The target was inorganic diphosphatase from Flavobacteriaceae.

Target sequence: MAIRILYMLLIASLLTNCTSKNDVYNTPTFSKEGTLHCVIEIPGGTNKKIEFNPETHSFVVDQRDGKDRIISFLPYPANYGFIPSTLSDSSQGGDGDALDILLISESTPTGSIIEAIPIAMLKLFDNGAYDYKIICVPKDPKKRIIKATTYKSFSEEYMHAKNMIESWFLHYDIGGDILLSKGWGDEEEALKEITKSLVLKNKK

Starting minibinder: GAEPFEIEYEDIKELAKEVAKELKLKMTEDEIDDFLVDFAMNNSELLEYLPPDITEEEYKEILREAIRESLEEVIANQ

Here is the predicted structure of the unmutated complex.
């Protein structure tokens, strides 16, 4: 049987079995059009460190020393969350298995799933472990608040926003670990990192 | 139903290396990675929407055939 016929039969089977439940964490990494999905955990302007718990399928404020983790600096400068269906091999904890994103747009509610364009990657290290941040803008041009859709435009036309984002991540966690930046990757490096982080699960 | 399974990027990369070898393509690790970025974006439904009753072996065979078709297209366009 030709691969295309088998592929079409596979798609038809998915459609006839449309009882599968999508949760936020099991949302596909890429849309059917090949664009990136982002799941928003922390709306821009929020000072609570909200994280998705894949075991309970809920968004909860992270705890540190038995207390709600509150950012005592500037609040999140843009929407923060994760790329669904990815696994970062970070020993540092974070938001669990998924790759982290910052989506530059107006404040977007917790649990929102947004199609996005990666434009940069901030290469952060926490005690020698990778803690990269993928910087994205919305795919929908009407939702963009900066006009950059490439690293070249972002780095040249929005250099001060780029520097503020880097500085925020390096300093926001007063009393936490000292992070190091080894600079920035472009959108090609970001897409490669996203792809290398893919994890596929059968859903039962 | 099917047993739970998980396929990580390195599993997909191993399949791509096997297919490249069968096609007698000499691809570096970086060239495989670059191919798979495009493959993942162009085959998102196959990679992200797993049928609930598929076995791991059945899914890997579908992946192998999709990778083969995509690599053959790369060859044809050179």
């Amino acid at each position: 049987m030709a691969i295309r016929i088998l592929y079409m039969l596979l798609i038809a089977s998915l459609l006839t079995n449309c009882t599968s439940k999508n949760d936020v964490y099991n949302t596909p990494t890429f849309s059917k059009e090949g664009t990136l999905h982002c799941v928003i955990e922390i709306p821009g302007g929020t000072n609570k460190k909200i994280e998705f718990n894949p075991e309970t399928h809920s968004f909860v404020v992270d705890q540190r020393d038995g207390k709600d983790r509150i950012i005592s600096f500037l609040p999140y400068p843009a929407n923060y969350g994760f790329i669904p269906s990815t696994l970062s091999d970070s020993s540092q904890g974070g938001d669990g298995d998924a790759l982290d994103i910052l989506l530059i747009s107006e404040s977007t509610p917790t649990g929102s799933i947004i199609e996005a364009i990666p434009i940069a990657m901030l290469k952060l290290f926490d005690n020698g472990a990778y803690d990269y941040k993928i910087i994205c803008v919305p795919k929908d041009p009407k939702k963009r608040i900066i006009k950059a859709t490439t690293y070249k435009s972002f780095s040249e036309e929005y250099m001060h926003a780029k520097n503020m984002i880097e500085s925020w991540f390096l300093h926001y966690d007063i009393g936490g670990d000292i992070l190091l930046s080894k600079g920035w990757g472009d959108e090609e490096e970001a897409l490669k990192e996203i792809t290398k982080s893919l994890v596929l699960k059968n859903k039962k | 139903g099917a047993e739970p399974f998980e396929i990580e990027y390195e599993d997909i990369k191993e399949l791509a290396k096997e297919v490249a070898k069968e096609l007698k393509l000499k691809m570096t690790e970086d060239e495989i990675d670059d191919f798979l970025v495009d493959f993942a974006m162009n085959n998102s439904e196959l990679l992200e929407y797993l049928p609930p009753d598929i076995t791991e072996e059945e899914y890997k065979e579908i992946l192998r055939e999709a990778i083969r078709e995509s690599l053959e297209e790369v060859i044809a366009n050179q």

Every structure and effect described here was predicted by computation, with no binding measurements involved.

In silico, the first variant, Y9L with E48H, left predicted affinity about where it was. On the binder's first helix, Leu9 rested against the target's Thr195 and Lys196 as tyrosine had, but lost a backbone hydrogen bond to Leu198. His48, on the third helix, kept glutamate's contact with target Pro28. The binder shifted, trading some hydrogen bonds for others, and the starting design remained the baseline.

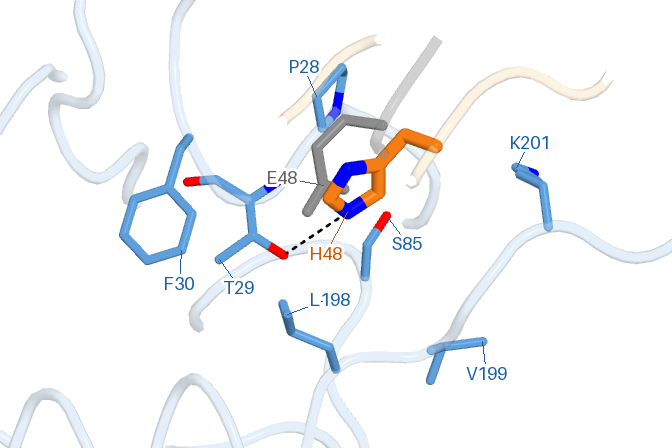
E48H near target Pro28, Thr29 and Phe30, with the old side chain in gray, the new one in orange and target residues in blue. Dashes in these pictures mark polar contacts in a single prediction; the text goes by what most predictions agree on, which may be fewer bonds.

The combination of F5N, D33E and A40V was predicted to weaken binding. Val40, on the second helix, fitted more snugly than alanine against the target's Phe30, Thr195 and Leu198, while Glu33 kept a salt bridge to Lys196 but gave up its packing. As the pose moved, the binder's opening loop lost its hydrogen bonds to target Asn202 at positions 3 and 5, perhaps outweighing the gain.

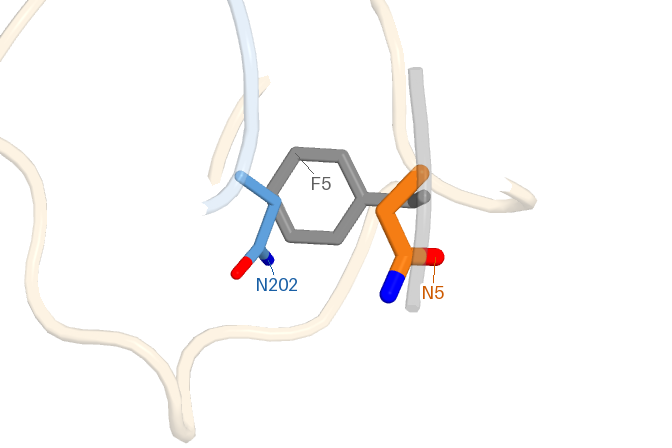
F5N beside target Asn202.

After E8T and P51D, the binder was predicted to bind more tightly, and this variant became the baseline. The contacts offered little explanation. Thr8, on the binder's short strand, only grazed target Leu198, much like the glutamate before it. Asp51, on the third helix, brushed target Asn202 where proline had made no lasting contact.

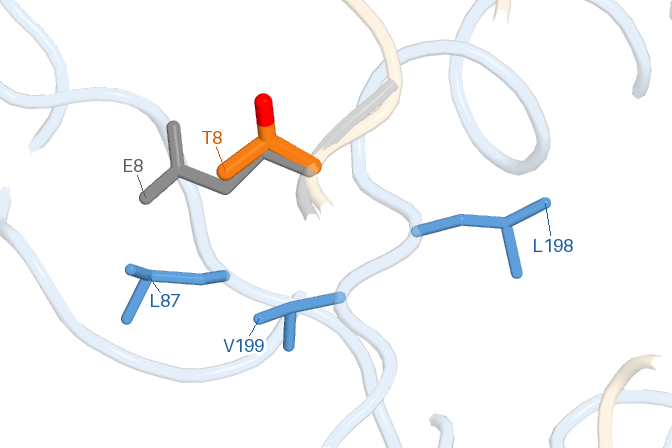
E8T with target Leu87, Leu198 and Val199.

Modeling suggested that D33Q with V37Y cost the binder affinity. Both sit on the second helix, facing a lysine-bearing helix of the target. Neutral Gln33 could not sustain aspartate's salt bridge to target Lys196, and Tyr37 kept valine's contacts with Leu191 and Lys192 but lost Thr195. The ring may have been too bulky for this spot.

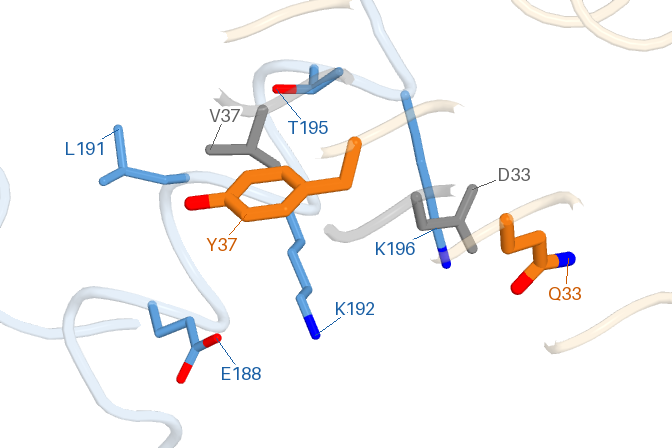
V37Y and D33Q facing target Leu191, Lys192, Thr195 and Lys196.

With M41R and E45D, the modeled interface was about as good as that of the baseline, which stayed in place. Arginine's long hydrocarbon stem can stand in for methionine, and Arg41, on the second helix, still lay against the target's Phe30 and Leu191 while adding a hydrogen bond to the Gly34 backbone. Position 45 remained peripheral, and the binder's Val37 slipped off target Leu191.

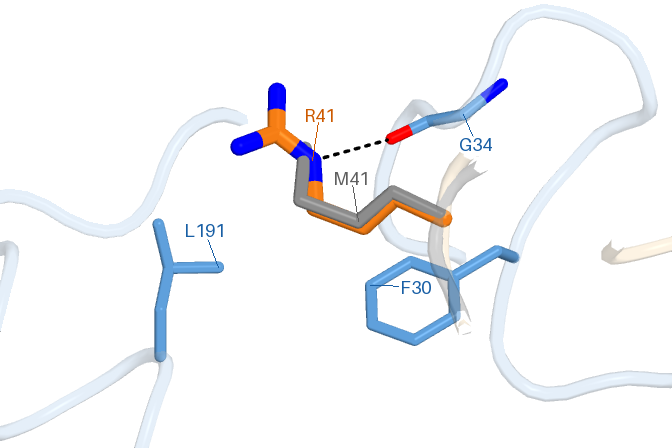
M41R with target Phe30, Gly34 and Leu191, the old binder overlaid on the new pose.

In silico, M41R, S44A and L47Y together lowered predicted affinity sharply. This time Arg41 reached target Phe30 but not Leu191. On the third helix, Ala44 stayed against Phe30 but lacked the hydroxyl that let serine bond to the target's Ser31 backbone, while Tyr47 added target Leu198 to leucine's contact with Leu200. These modest changes did not obviously account for so large a drop.

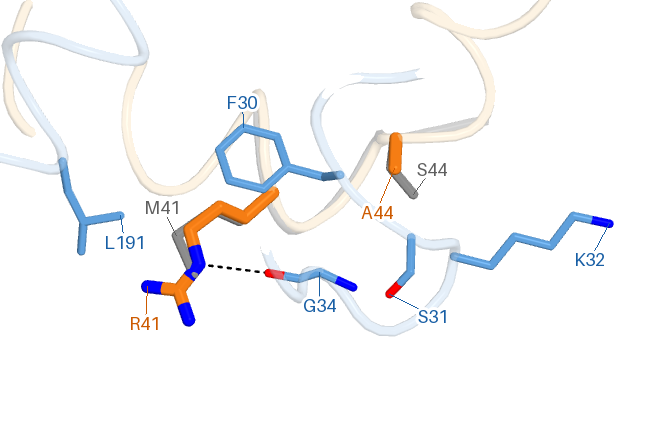
S44A and M41R near target Phe30, Ser31 and Leu191.

A variant carrying E6D, A40K and E48N was predicted to weaken binding greatly. Previously, Glu6 on the binder's strand had lain against target Val199 and Lys201, Ala40 against Phe30, and Glu48 against Pro28. Now the complex could not be modeled reliably, so there were no new contacts to compare. Shortening two side chains, or placing a long, charged one beside Phe30, could have been responsible.

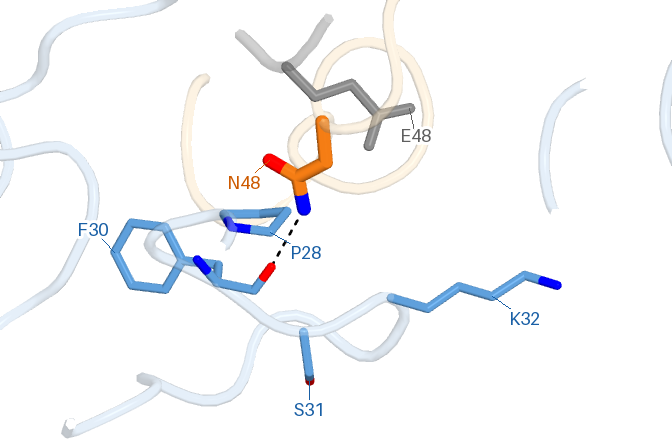
E48N with target Pro28, Phe30, Ser31 and Lys32.

After F5Q and L50Y, the binder was expected to bind more loosely. Gln5 kept a backbone pairing with target Asn202 but lost phenylalanine's packing and another hydrogen bond there. On the third helix, Leu50 had nestled against the target's Lys201 and Asn202, whereas Tyr50 only skimmed Asn202 and Lys203. Both substitutions seemed to loosen the modeled hold on the target's C-terminal tail.

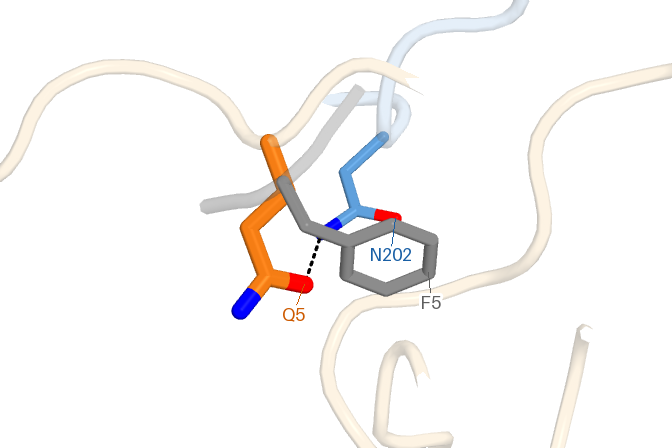
F5Q next to target Asn202.

Modeling suggested that the binder roughly retained its affinity upon P4Y, D33W and A40M. Tyr4, in the opening loop, reached target Lys201 and Lys203, where proline had merely brushed Asn202. Trp33 gave up the salt bridge to target Lys196 but lay against both it and Lys192, bonding to the latter's backbone. Met40 switched from target Phe30 to Leu198. Added packing may have offset the lost charge pair, and the baseline was kept.

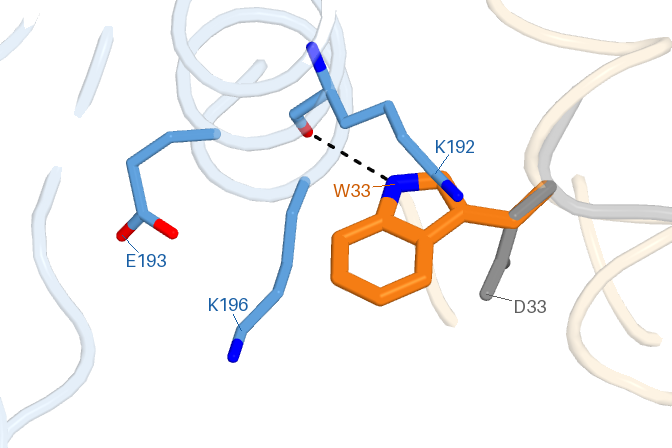
D33W with target Lys192, Glu193 and Lys196.

With M41R, S44A and E45D, the modeled interface improved on the baseline, and all three were carried forward. Arg41 held both target Phe30 and Leu191, Ala44 again traded away serine's hydrogen bond, and Asp45 settled against target Lys32. The binder's Glu48 also gained hydrogen bonds to target Thr29, and its Ile12 met Leu200. Since M41R with E45D had been neutral, adding S44A apparently tipped the balance here, perhaps by letting the third helix seat differently.

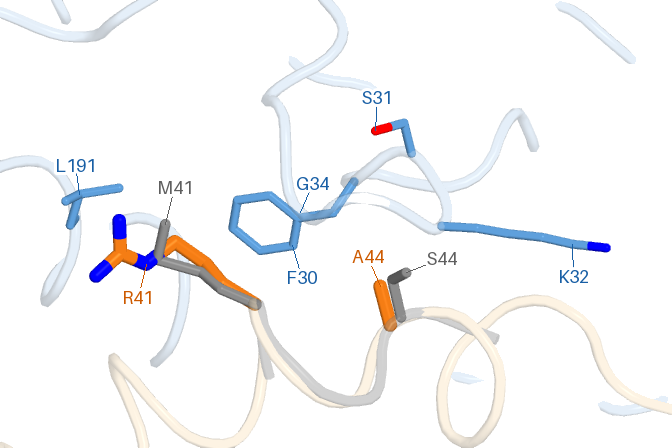
M41R and S44A near target Phe30, Lys32 and Leu191.

In silico, E3R, F5I and E6T reduced predicted affinity steeply. Ile5 preserved phenylalanine's contacts with target Asn202 and added a backbone pairing. However, Arg3 lost the backbone hydrogen bond to that residue, and Thr6 scarcely reached the target's Val199 and Lys201, which glutamate had covered. Replacing two acidic residues and adding a positive charge probably suited this lysine-rich tail poorly.

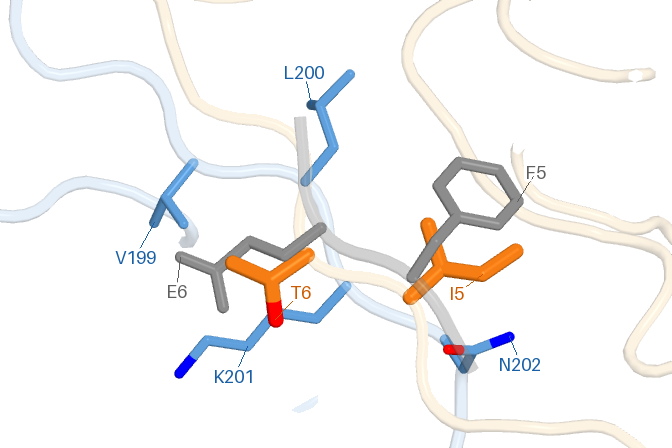
F5I and E6T along target Val199, Leu200, Lys201 and Asn202.

The trio A2G, V37I and E48D was predicted to weaken binding substantially. Gly2 lost alanine's backbone hydrogen bond to target Lys203, while Ile37 added Thr195 to valine's contacts. The shorter Asp48 kept target Pro28 and formed a salt bridge with Lys203, but gave up glutamate's hydrogen bonds to Thr29, Phe30 and Lys204. The salt bridge from the binder's Asp34 to target Lys192 also disappeared.

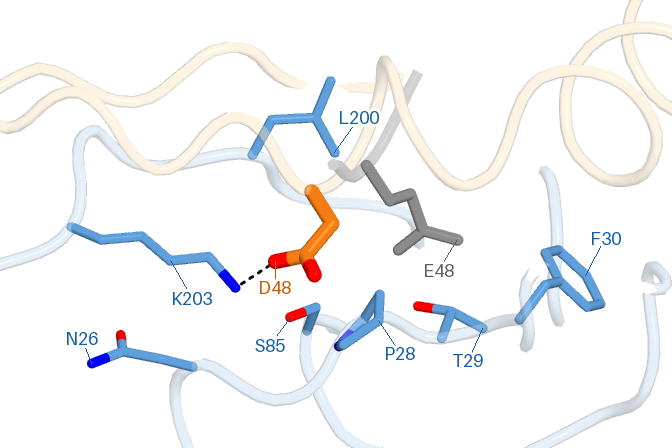
E48D among target Pro28, Thr29, Phe30, Leu200 and Lys203.

After I7W, V37I and E48G, the binder was expected to bind about as before, so the baseline stood. Trp7, on the strand, kept isoleucine's backbone pairing and packing with target Leu200, and Ile37 exchanged target Leu191 for Thr195. Gly48 retained only a backbone bond to target Lys204. That Glu48's side chain could go at no net cost cautioned against blaming the previous drop on its lost bonds alone.

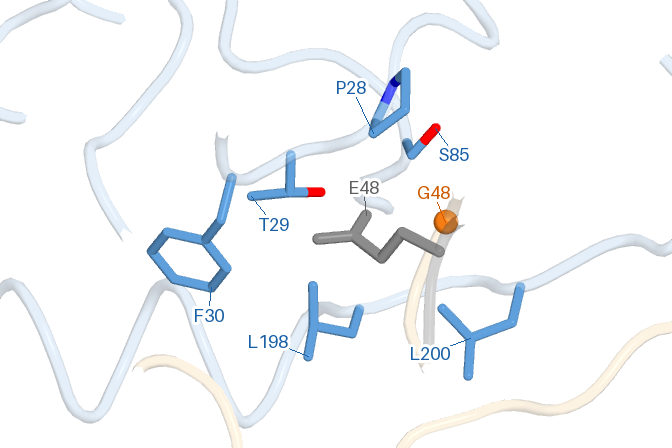
E48G near target Pro28, Thr29, Phe30 and Leu200.

Modeling suggested that Y9E with I12L, both on the first helix, cost the binder a great deal of affinity. Glu9 still touched the target's Thr195 and Lys196, but Leu12 lost isoleucine's contact with Leu200. The binder's Glu6 gained a salt bridge to target Lys201, while Asp33 lost its own to Lys196. Because leucine had been tolerated at position 9, that site may need hydrophobic bulk more than charge, though I12L could share the blame.

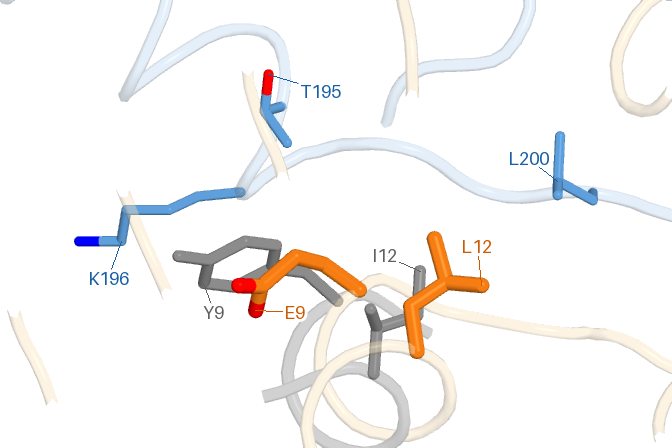
Y9E and I12L with target Thr195, Lys196 and Leu200.

With F5Y, L47Y and P52M, the modeled interface was better, and this variant became the baseline. Tyr5 kept a ring against target Asn202 and gained a backbone pairing. Tyr47 extended leucine's contact with target Leu200 to Pro28 and hydrogen-bonded to Thr29. As the pose shifted, Met52, in the loop after the third helix, traded proline's backbone bond to target Lys203 for hydrophobic contact with the target's Tyr7 and Ile11. L47Y had earlier been part of a large predicted loss, so its value may depend on its surroundings.

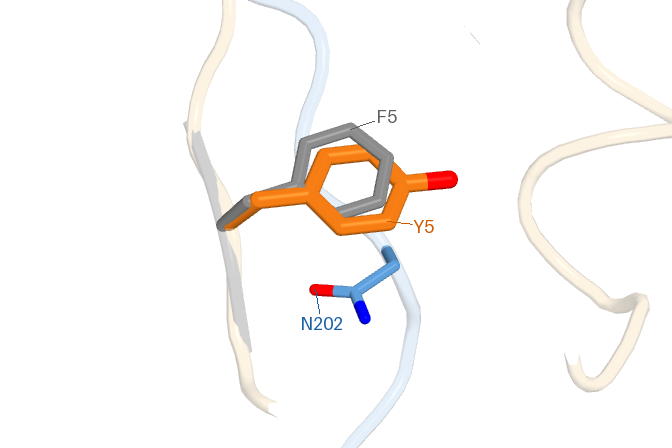
F5Y beside target Asn202, the old binder overlaid on the new pose.

In silico, D33E, A44K and E61I lowered predicted affinity. Glu33 again kept the salt bridge to target Lys196 without aspartate's packing, and Ile61, on the fourth helix, lost a faint contact with target Ile3. Lys44 left target Phe30 for Lys32, bringing like charges together. The binder's Ala40 also lost Phe30, and Tyr47 lost one hydrogen bond to Thr29.

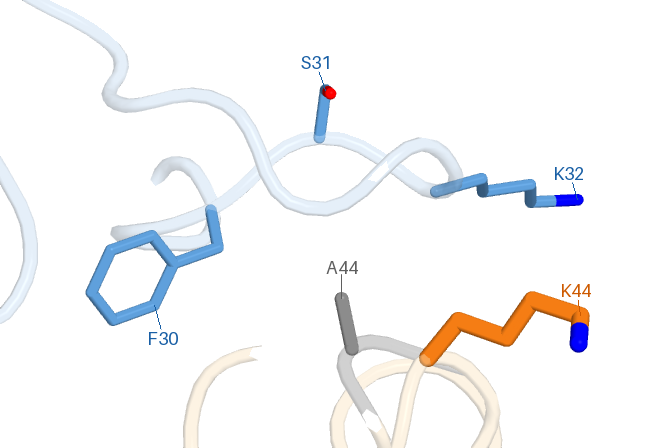
A44K with target Phe30, Ser31 and Lys32.

The best design overall carried F5Y, E8T, M41R, S44A, E45D, L47Y, P51D and P52M, and was predicted to bind far better than the starting one.

Final sequence: GAEPYEITYEDIKELAKEVAKELKLKMTEDEIDDFLVDFARNNADLYEYLDMDITEEEYKEILREAIRESLEEVIANQ

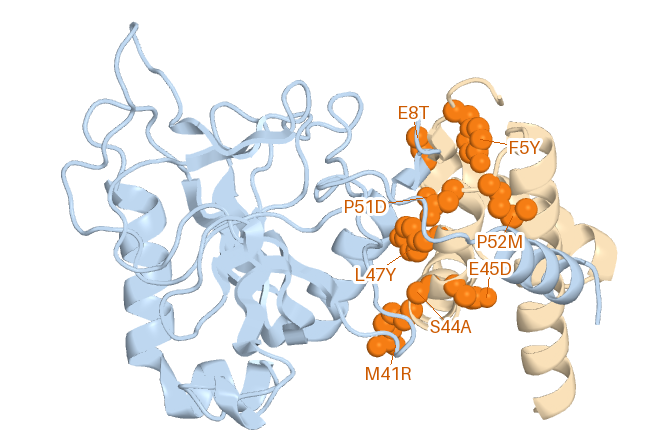
The final complex, with the target in pale blue, the binder in pale orange and side chains that differ from the start as orange spheres.

The predictions favor a binder that pairs its backbone with the target's Leu198 to Asn202 stretch, using positions 5, 7 and 9. Side chains appear to support this grip best with an aromatic ring at 5, glutamate at 6 and hydrophobic bulk at 9, while Ile7, Ile12, Tyr47, Leu50 and Tyr59 surround target Leu200. Around target Phe30, the models favor small residues at 40 and 44 and a long one at 41, with a compact, branched residue at 37 against the nearby helix.

They also favor acidic residues facing the target's positive charges: Asp33 with Lys196, Asp34 with Lys192, Glu48 with Lys32, Asp51 with Lys203, and Asp45 and Glu69 with Arg4. The binder's Tyr49, Met52 and Ile62 add a hydrophobic patch against the target's N-terminal helix.

Best avoided, on these predictions, are lysine at 40 or 44, a shorter side chain at 6, small polar residues at 5, glutamate at 9 or 33, and tyrosine at 37 or 50. Each was tried only alongside other substitutions, so these preferences remain inferences.